The target is a bacterial SEC-C domain-containing protein, and the sequence used here may be just one domain of it. The binding site spans several helices and loops, with aromatic and charged side chains close together, and extends to a lysine-rich stretch near the C-terminus.

Target sequence: MEKEILLKEIENTNHLNELYQLWNEFKAYLENQPSLLELGQLFGFNYHLQEKFNQLSQLFIQEKKYQESIEFHQDFMNYFKDDKYLCPFYKNLALSYFYQDNDQGISYFQELLERYPYDYEIMDAYFSCLYKQNNLQELKNMIQKHLPLSIEYNIETENIIHHVIELFKAINEEELALQYAQIEKQQNDFGKKKPTKVIKVGRNDPCPCGSGKKYKKCCGK

The starting design is a 64-residue helical minibinder: GYDRFRVRQIRLFGEDLGISVRDVLNGLTDEEINRLLDEFFEALRQNPDMTADEFREFIEDFLQ

Co-folded model of the target and the binder:
Amino acid sequence: MEKEILLKEIENTNHLNELYQLWNEFKAYLENQPSLLELGQLFGFNYHLQEKFNQLSQLFIQEKKYQESIEFHQDFMNYFKDDKYLCPFYKNLALSYFYQDNDQGISYFQELLERYPYDYEIMDAYFSCLYKQNNLQELKNMIQKHLPLSIEYNIETENIIHHVIELFKAINEEELALQYAQIEKQQNDFGKKKPTKVIKVGRNDPCPCGSGKKYKKCCGK
Amino acid sequence: GYDRFRVRQIRLFGEDLGISVRDVLNGLTDEEINRLLDEFFEALRQNPDMTADEFREFIEDFLQ
């Protein structure tokens, strides 16, 4: 199939079997294991390729096609650089392992969290799997280990903090649920008195990377 | 809500350029986040080789 036609078909296809067939044709155009982030630069941003392959990844889970999902994800990862941009796909591979073999899935989640200890989406999926096993003591221990009460409430953590509150309620740990709810309440009380439009990052401002240098002399060169 | 996958993409893009967008995102409503994402991917489509300075300027223009 001609490349431009293939790209248009990928963009317009939303069904698992068809999108998977299009992946099998598209992968022949991938050379030298690019980063997933490079797809827009290599093939055009208007085809939304990253989002479409993420959709394909999710469709395997949604349709409960776990063996096929494992095969897809292992194949997919061979064509891309092994980096942080693949973490949404690592998460879905771990879920697919879990639904076929709980212990294999749990082991892979633990390996992922060693490599990416602050990927809260992987962490949240791990907690969901522990809950589904009815492994309630381990769930309680792992939440407190990976998401301690000292955690800051922000855009990266809000979803998992909300989920953890509900998980503790579901396992009758009301005191822990209240403690995690205080994380959100304390931040909301402090931050909600003043609407925040984020201040423009100036050339002479401290660099957001944390180097202590001015932006213009660090990341802004 | 907002598109968490696309938030991940812009956040990681900033990290590769040495720019944290965490404080920007924390200060925005869900609708503002989705608008930022739409405008970012359109800006990236028009400028696939966006530099750190250009990304910073994009953020500054959005916040005005």

All structures and outcomes here are computed rather than measured, with each swap's effect inferred from how a structure prediction rates the interface. Every swap is made in the binder, on the running best, which at first is the starting design.

## Trial 1: positions 5, 22 and 52

The swaps are phenylalanine 5 to histidine, arginine 22 to aspartate and alanine 52 to glycine. Phe5 lies against the target's Gln50, Glu51, Asn54 and Pro88, Arg22 forms a salt bridge with its Glu156, and Ala52 has no steady contact.

The modelled interface deteriorates sharply, leaving no reliable pose. Aspartate could repel Glu156, histidine is less hydrophobic than phenylalanine, and glycine can loosen a helix, so any of them could be responsible.

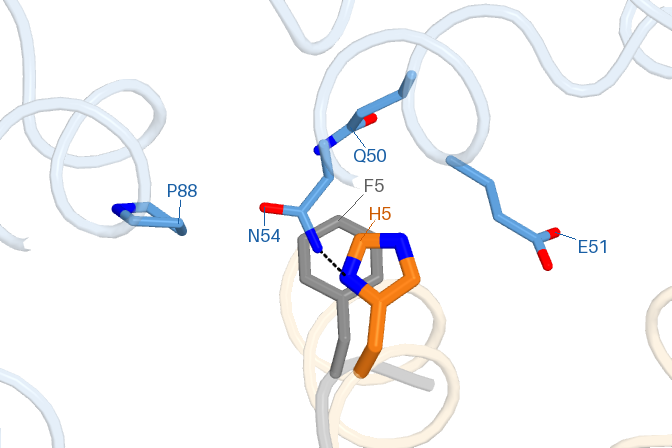
Phenylalanine 5 to histidine, with the old side chain gray, the new one orange and the target's Gln50, Glu51, Asn54 and Pro88 blue. Throughout, dashed lines are the polar contacts of just the one model drawn; the text goes by what most predictions agree on, which may be fewer bonds.

## Trial 2: positions 12, 26 and 41

This trial combines leucine 12 to glutamine, asparagine 26 to serine and phenylalanine 41 to tyrosine. Leu12 rests on the target's Lys84 and Tyr85. Asn26 touches its Asn154 and Ile155, hydrogen bonding to the Ile155 backbone, while Phe41 has no regular partner.

Predicted affinity is higher, and all three swaps enter the running best. Gln12 keeps leucine's contacts, Ser26 keeps only the hydrogen bond, and Tyr41 still lacks a steady contact. The binder's Glu60 gains a hydrogen bond to the backbone of target Val198, while its Arg4 loses a salt bridge to Glu121. The gain can't be assigned to one swap.

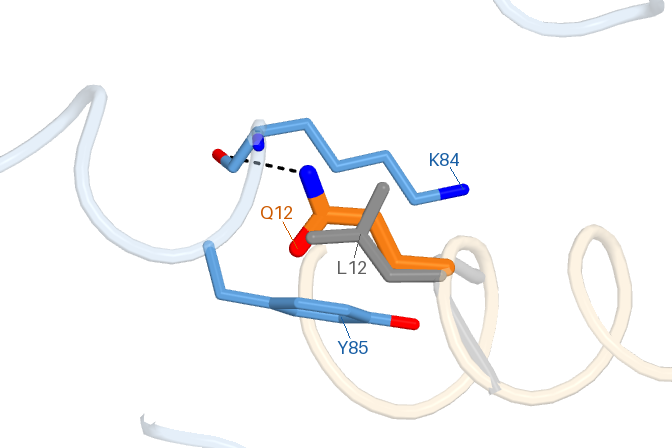
Leucine 12 to glutamine, overlaid beside the target's Lys84 and Tyr85.

## Trial 3: positions 3, 13 and 60

Next come aspartate 3 to glycine, phenylalanine 13 to tyrosine and glutamate 60 to leucine. Asp3 sits near the target's like-charged Glu51, and Phe13 grazes its Leu37 and Tyr85. Glu60, in the fourth helix, leans on target Lys197 and bonds to the Val198 backbone.

The variant is expected to be a much weaker binder and cannot be placed with confidence. Leucine's side chain cannot make that hydrogen bond, which is one possible cause among three changes.

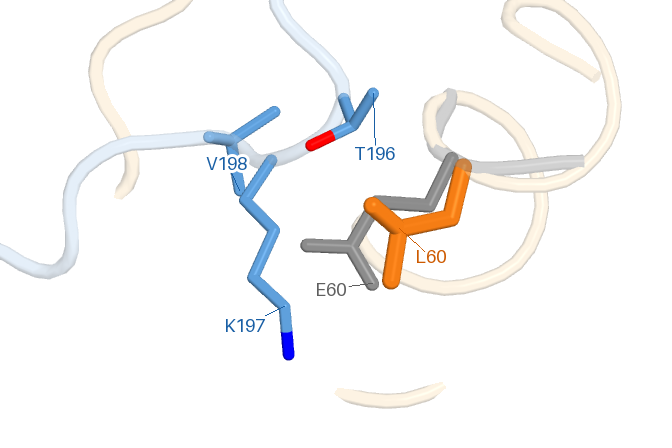
Glutamate 60 to leucine, overlaid near the target's Thr196, Lys197 and Val198.

## Trial 4: position 60

Here glutamate 60 to arginine is tested alone, at the same contact with the target's Lys197 and Val198.

It underperforms badly in silico. Arg60 finds no steady partner, and the binder shifts. A carboxylate can accept a hydrogen bond from a backbone NH and suits lysine-rich surroundings. Neither arginine nor leucine offers those properties, so the acid itself probably matters.

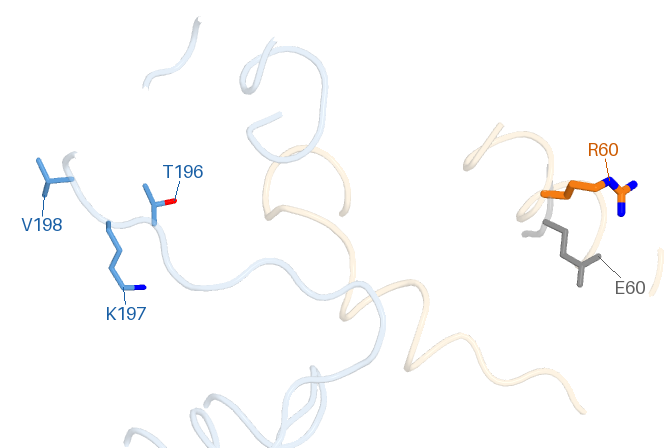
Glutamate 60 to arginine, with the target's Thr196, Lys197 and Val198.

## Trial 5: positions 17, 19 and 28

The swaps are leucine 17 to proline, isoleucine 19 to threonine and leucine 28 to isoleucine. Leu17, ending the first helix, brushes the target's Tyr215. In the binder's loops, Ile19 contacts target Val198 and Leu28 just reaches Lys194.

Predicted affinity is far lower, with no dependable pose. Proline may distort the helix end, and threonine makes a greasy contact more polar, but their effects can't be separated.

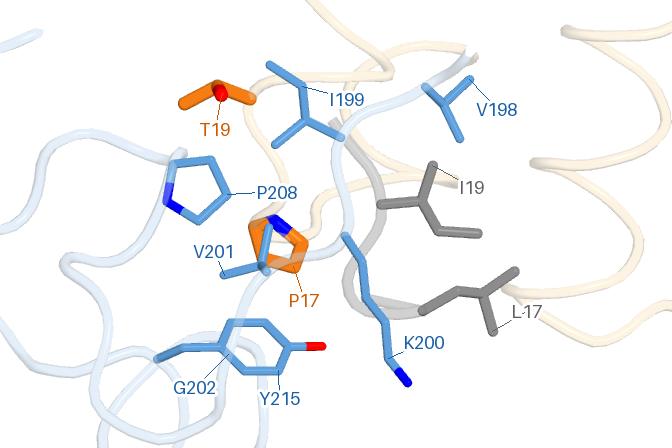
Isoleucine 19 to threonine and leucine 17 to proline, overlaid near the target's Val198 to Gly202, Pro208 and Tyr215.

## Trial 6: position 56

Arginine 56 to tyrosine changes a fourth-helix residue that rests on the target's Val198.

Predicted affinity is about the same, and Arg56 stays. Tyr56 lies against target Pro195 and Lys197 in a shifted pose. The binder's Gly18 and Ser20 gain backbone hydrogen bonds to Val198 and Thr196, while its Arg4 and Glu15 lose contacts. Gains and losses may simply cancel.

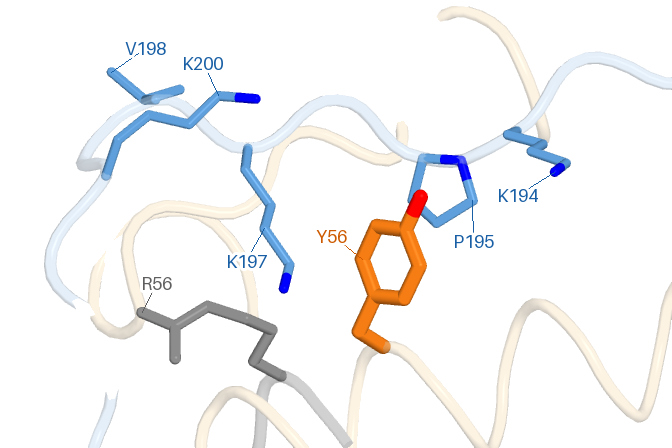
Arginine 56 to tyrosine, with the target's Lys194, Pro195, Lys197, Val198 and Lys200.

## Trial 7: position 15

The swap is glutamate 15 to phenylalanine. This first-helix residue pairs with the target's Lys84, sits near its like-charged Glu156, and touches its Pro208 and Cys209.

The modelled interface deteriorates. Phe15 keeps the Pro208 contact and a backbone bond to target Tyr215, but the Lys84 salt bridge goes, as does the one from the binder's Arg22 to Glu156. Those charge pairs seem to be worth more than relief from a nearby negative charge.

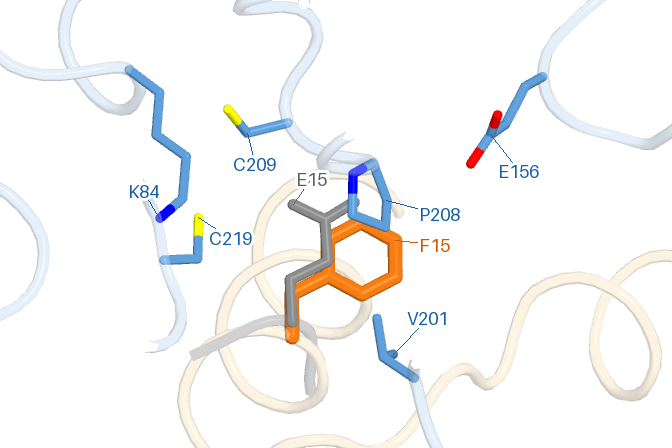
Glutamate 15 to phenylalanine, with the target's Lys84, Glu156, Pro208 and Cys209.

## Trial 8: positions 8, 32 and 48

This trial makes arginine 8 to threonine, glutamate 32 to aspartate and proline 48 to aspartate. Arg8 lies on the target's Pro88 and forms salt bridges with its Asp119 and Glu121. Glu32 pairs with target Lys194, and Pro48 skims Gln41 and Phe45.

The combination is predicted to weaken binding greatly, and no convincing pose emerges. Short, neutral threonine cannot replace Arg8's salt bridges, though both new aspartates may also contribute.

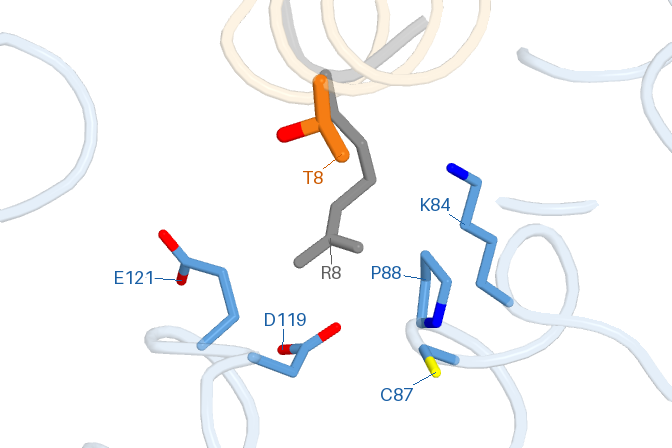
Arginine 8 to threonine, near the target's Lys84, Pro88, Asp119 and Glu121.

## Trial 9: positions 3, 8 and 25

Aspartate 3 to phenylalanine, arginine 8 to glutamate and leucine 25 to methionine come together. Asp3 is near the target's Glu51, Arg8 bridges its Asp119 and Glu121, and Leu25 rests on its Ile155.

In silico, the variant underperforms by a wide margin, without a trustworthy pose. A glutamate facing two acids is an obvious suspect, although it is not tested alone.

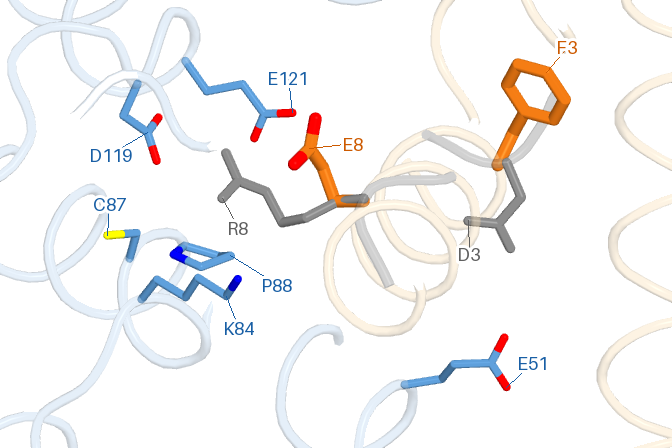
Arginine 8 to glutamate and aspartate 3 to phenylalanine, overlaid near the target's Glu51, Pro88, Asp119 and Glu121.

## Trial 10: positions 5, 6 and 8

All three swaps fall in the first helix: phenylalanine 5 to histidine, arginine 6 to lysine and arginine 8 to proline. Phe5 and Arg8 share the target's Pro88, Arg8 also holds its two acids, and Arg6 pairs with its Glu51.

The modelled interface deteriorates severely, and the binder's placement is uncertain. Proline removes a charge and probably disrupts the helix, so little can be concluded about His5 or Lys6.

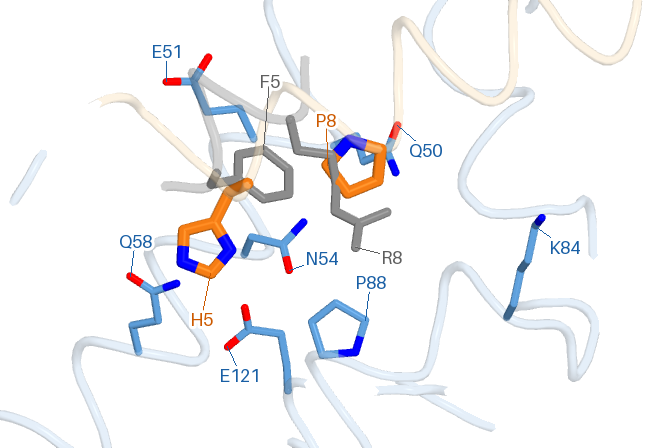
Phenylalanine 5 to histidine and arginine 8 to proline, with the target's Gln50, Glu51, Asn54, Pro88 and Glu121.

## Trial 11: position 56

Arginine 56 to glutamine revisits the contact with the target's Val198.

The modelled interface is essentially unchanged, so the swap is not kept. Gln56 still touches Val198 and adds a hydrogen bond to target Lys200. Since arginine, tyrosine and glutamine fare alike, the position appears tolerant.

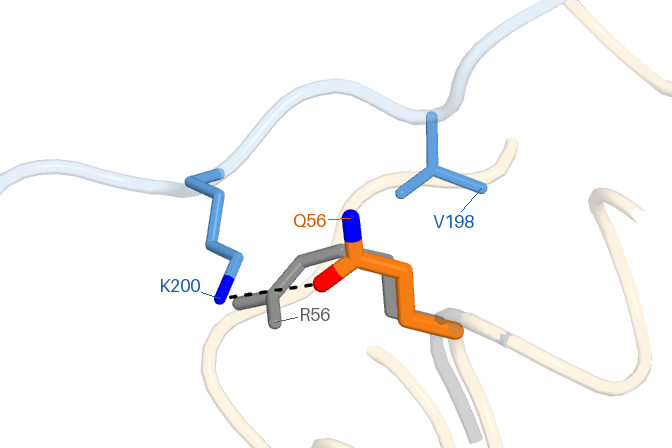
Arginine 56 to glutamine, beside the target's Val198 and Lys200.

## Trial 12: position 23

Aspartate 23 to valine alters a second-helix residue lying close to the target's like-charged Glu152.

The result is expected to be a weaker binder. Val23 sheds the repulsion and meets target Pro195 and Ile199, so the contacts don't explain the loss. Valine's poor fit to helices is one possibility.

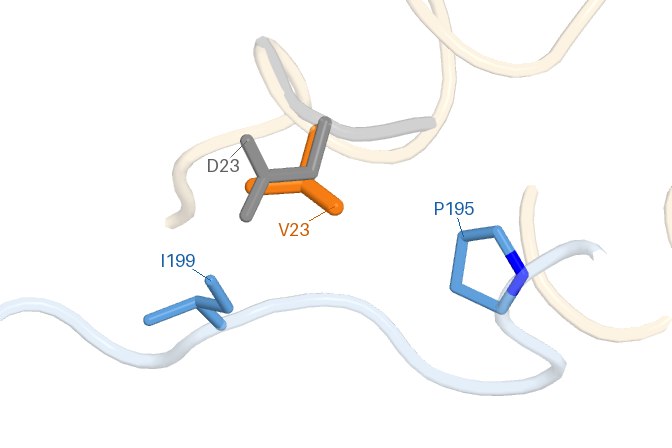
Aspartate 23 to valine, with the target's Pro195 and Ile199.

## Trial 13: position 9

The swap is glutamine 9 to phenylalanine, in the first helix. Gln9 touches the target's Gln50 and hydrogen bonds to it.

This is predicted to strengthen binding, and the variant becomes the running best. Phe9 nestles among target Leu37, Phe45, Gln50 and Tyr85, and the backbone of the binder's Gln12 gains a bond to Lys84. The ring probably fills a largely hydrophobic patch that glutamine underuses, outweighing the lost hydrogen bond.

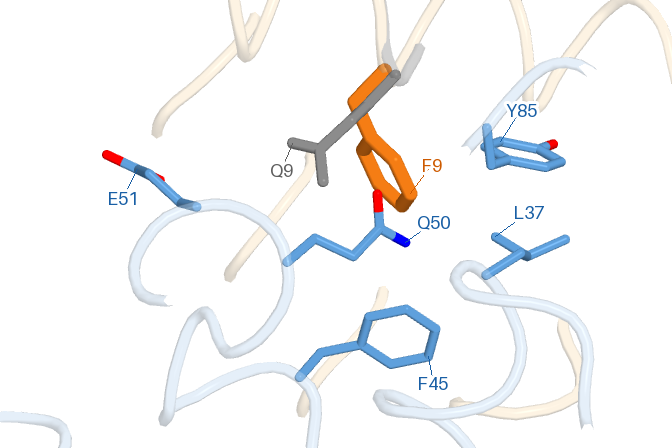
Glutamine 9 to phenylalanine, among the target's Leu37, Phe45, Gln50, Glu51 and Tyr85.

## Trial 14: positions 8, 26 and 46

The swaps are arginine 8 to lysine, serine 26 to asparagine and glutamine 46 to glutamate. Arg8 engages the target's Pro88, Asp119 and Glu121, Ser26 bonds to its Ile155 backbone, and Gln46 has no steady partner.

Predicted affinity is lower. Lys8 keeps both salt bridges but loses Pro88, Asn26 regains its original contacts, and Glu46 stays unengaged. The pose survives, unlike in the earlier position 8 variants, which suggests that positive charge helps. Arginine's broad, flat tip may pack better than lysine, but the other swaps could account for the drop.

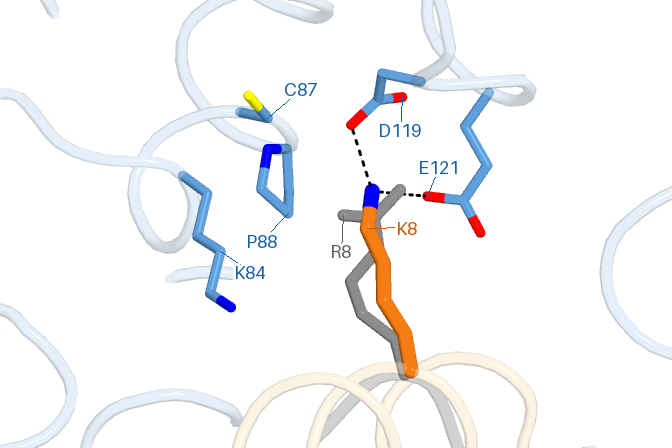
Arginine 8 to lysine, with the target's Lys84, Pro88, Asp119 and Glu121.

## Trial 15: position 12

Glutamine 12 to leucine restores the starting residue. In the running best, Gln12 lies on the target's Lys84 and Tyr85, bonds to both through its backbone, and reaches the Lys84 backbone with its side chain.

The reversion underperforms in silico. Leu12 keeps the packing but none of these hydrogen bonds. This isolates a benefit of glutamine, at least alongside Phe9, likely because its amide can bond to the target's backbone.

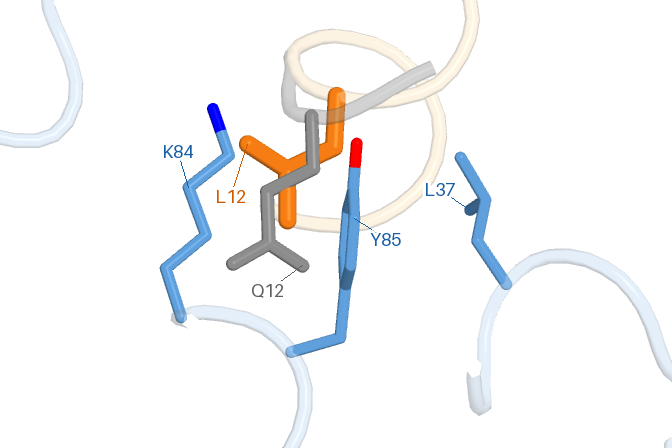
Glutamine 12 to leucine, near the target's Leu37, Lys84 and Tyr85.

## Trial 16: positions 8, 23 and 25

This trial joins arginine 8 to tyrosine, aspartate 23 to arginine and leucine 25 to phenylalanine. Arg8 bridges the target's Asp119 and Glu121, Asp23 lightly touches its Pro195 and Ile199, and Leu25 contacts its Ile155.

The variant is expected to be a far weaker binder, with no credible pose. That fits a need for positive charge at position 8, although the larger side chains at 23 and 25 could also interfere.

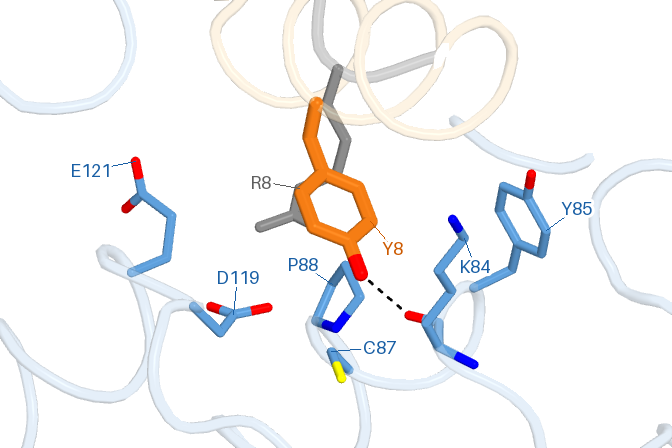
Arginine 8 to tyrosine, with the target's Tyr85, Pro88, Asp119 and Glu121.

## Trial 17: position 5

Phenylalanine 5 to methionine replaces the ring lying against the target's Gln50, Glu51, Asn54 and Pro88.

The swap is predicted to weaken binding. Met5 touches the same residues, but the binder's Phe9 loses target Gln50 and its Gln12 loses both bonds to Lys84. A large, rigid hydrophobic ring may seat the helix better than flexible methionine or the smaller, more polar histidine.

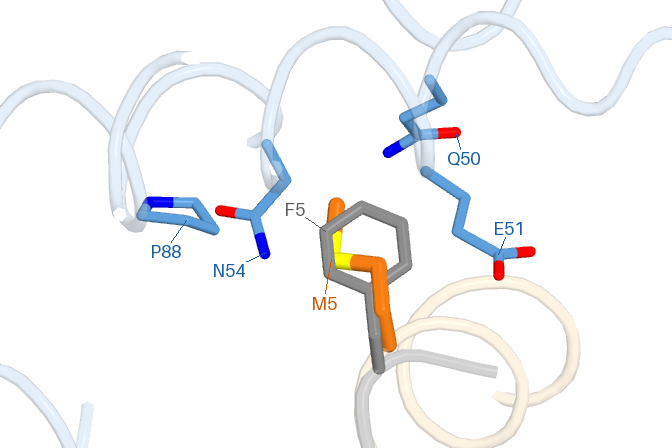
Phenylalanine 5 to methionine, with the target's Gln50, Glu51, Asn54 and Pro88.

## Trial 18: position 49

Aspartate 49 to asparagine changes a loop residue that only brushes the target's Gln41.

Predicted affinity holds about level, and Asp49 is retained. Asn49 makes the same marginal contact, so charge at this edge seems to matter little.

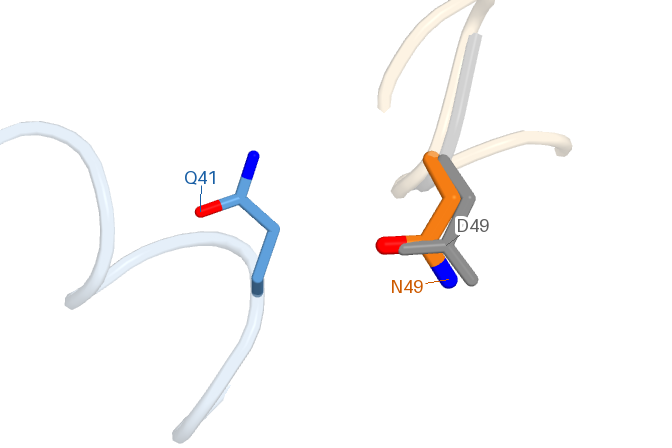
Aspartate 49 to asparagine, beside the target's Gln41.

## What the predictions favor

The overall best is the design from trial 13, carrying Phe9, Gln12, Ser26 and Tyr41. It far outperforms the start in silico, and its interface is predicted with confidence.

Final sequence: GYDRFRVRFIRQFGEDLGISVRDVLSGLTDEEINRLLDEFYEALRQNPDMTADEFREFIEDFLQ

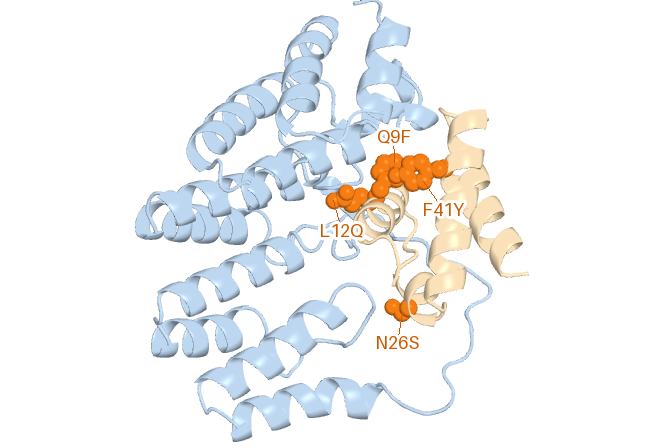
The final complex, with the target pale blue, the binder pale orange and the side chains that differ from the start as orange spheres.

The predictions favor a first helix with phenylalanine at position 5, against the target's Gln50 and Pro88, and at position 9, among its Leu37, Phe45 and Tyr85. Around the target's Lys84, they favor a hydrogen-bonding glutamine at 12 and a glutamate at 15. Arginine at 8 suits the target's Asp119 and Glu121, though that evidence comes entirely from combined swaps.

Beyond that helix, the models favor glutamate at 60, bonded to the backbone of target Val198. They also pair the binder's Arg22 with Glu156 and its Leu25 with Ile155, neither tested alone. Ser26 and Tyr41 have no demonstrated benefit of their own, and positions 49 and 56 tolerate the swaps tried.

The changes to avoid, on these predictions, are reversing or removing the charges at 8, 15 and 60, giving up the ring at 5, and assuming that more hydrophobic is always better. A nonpolar side chain helps at 9, but the ones tried at 12, 15 and 23 lower predicted affinity.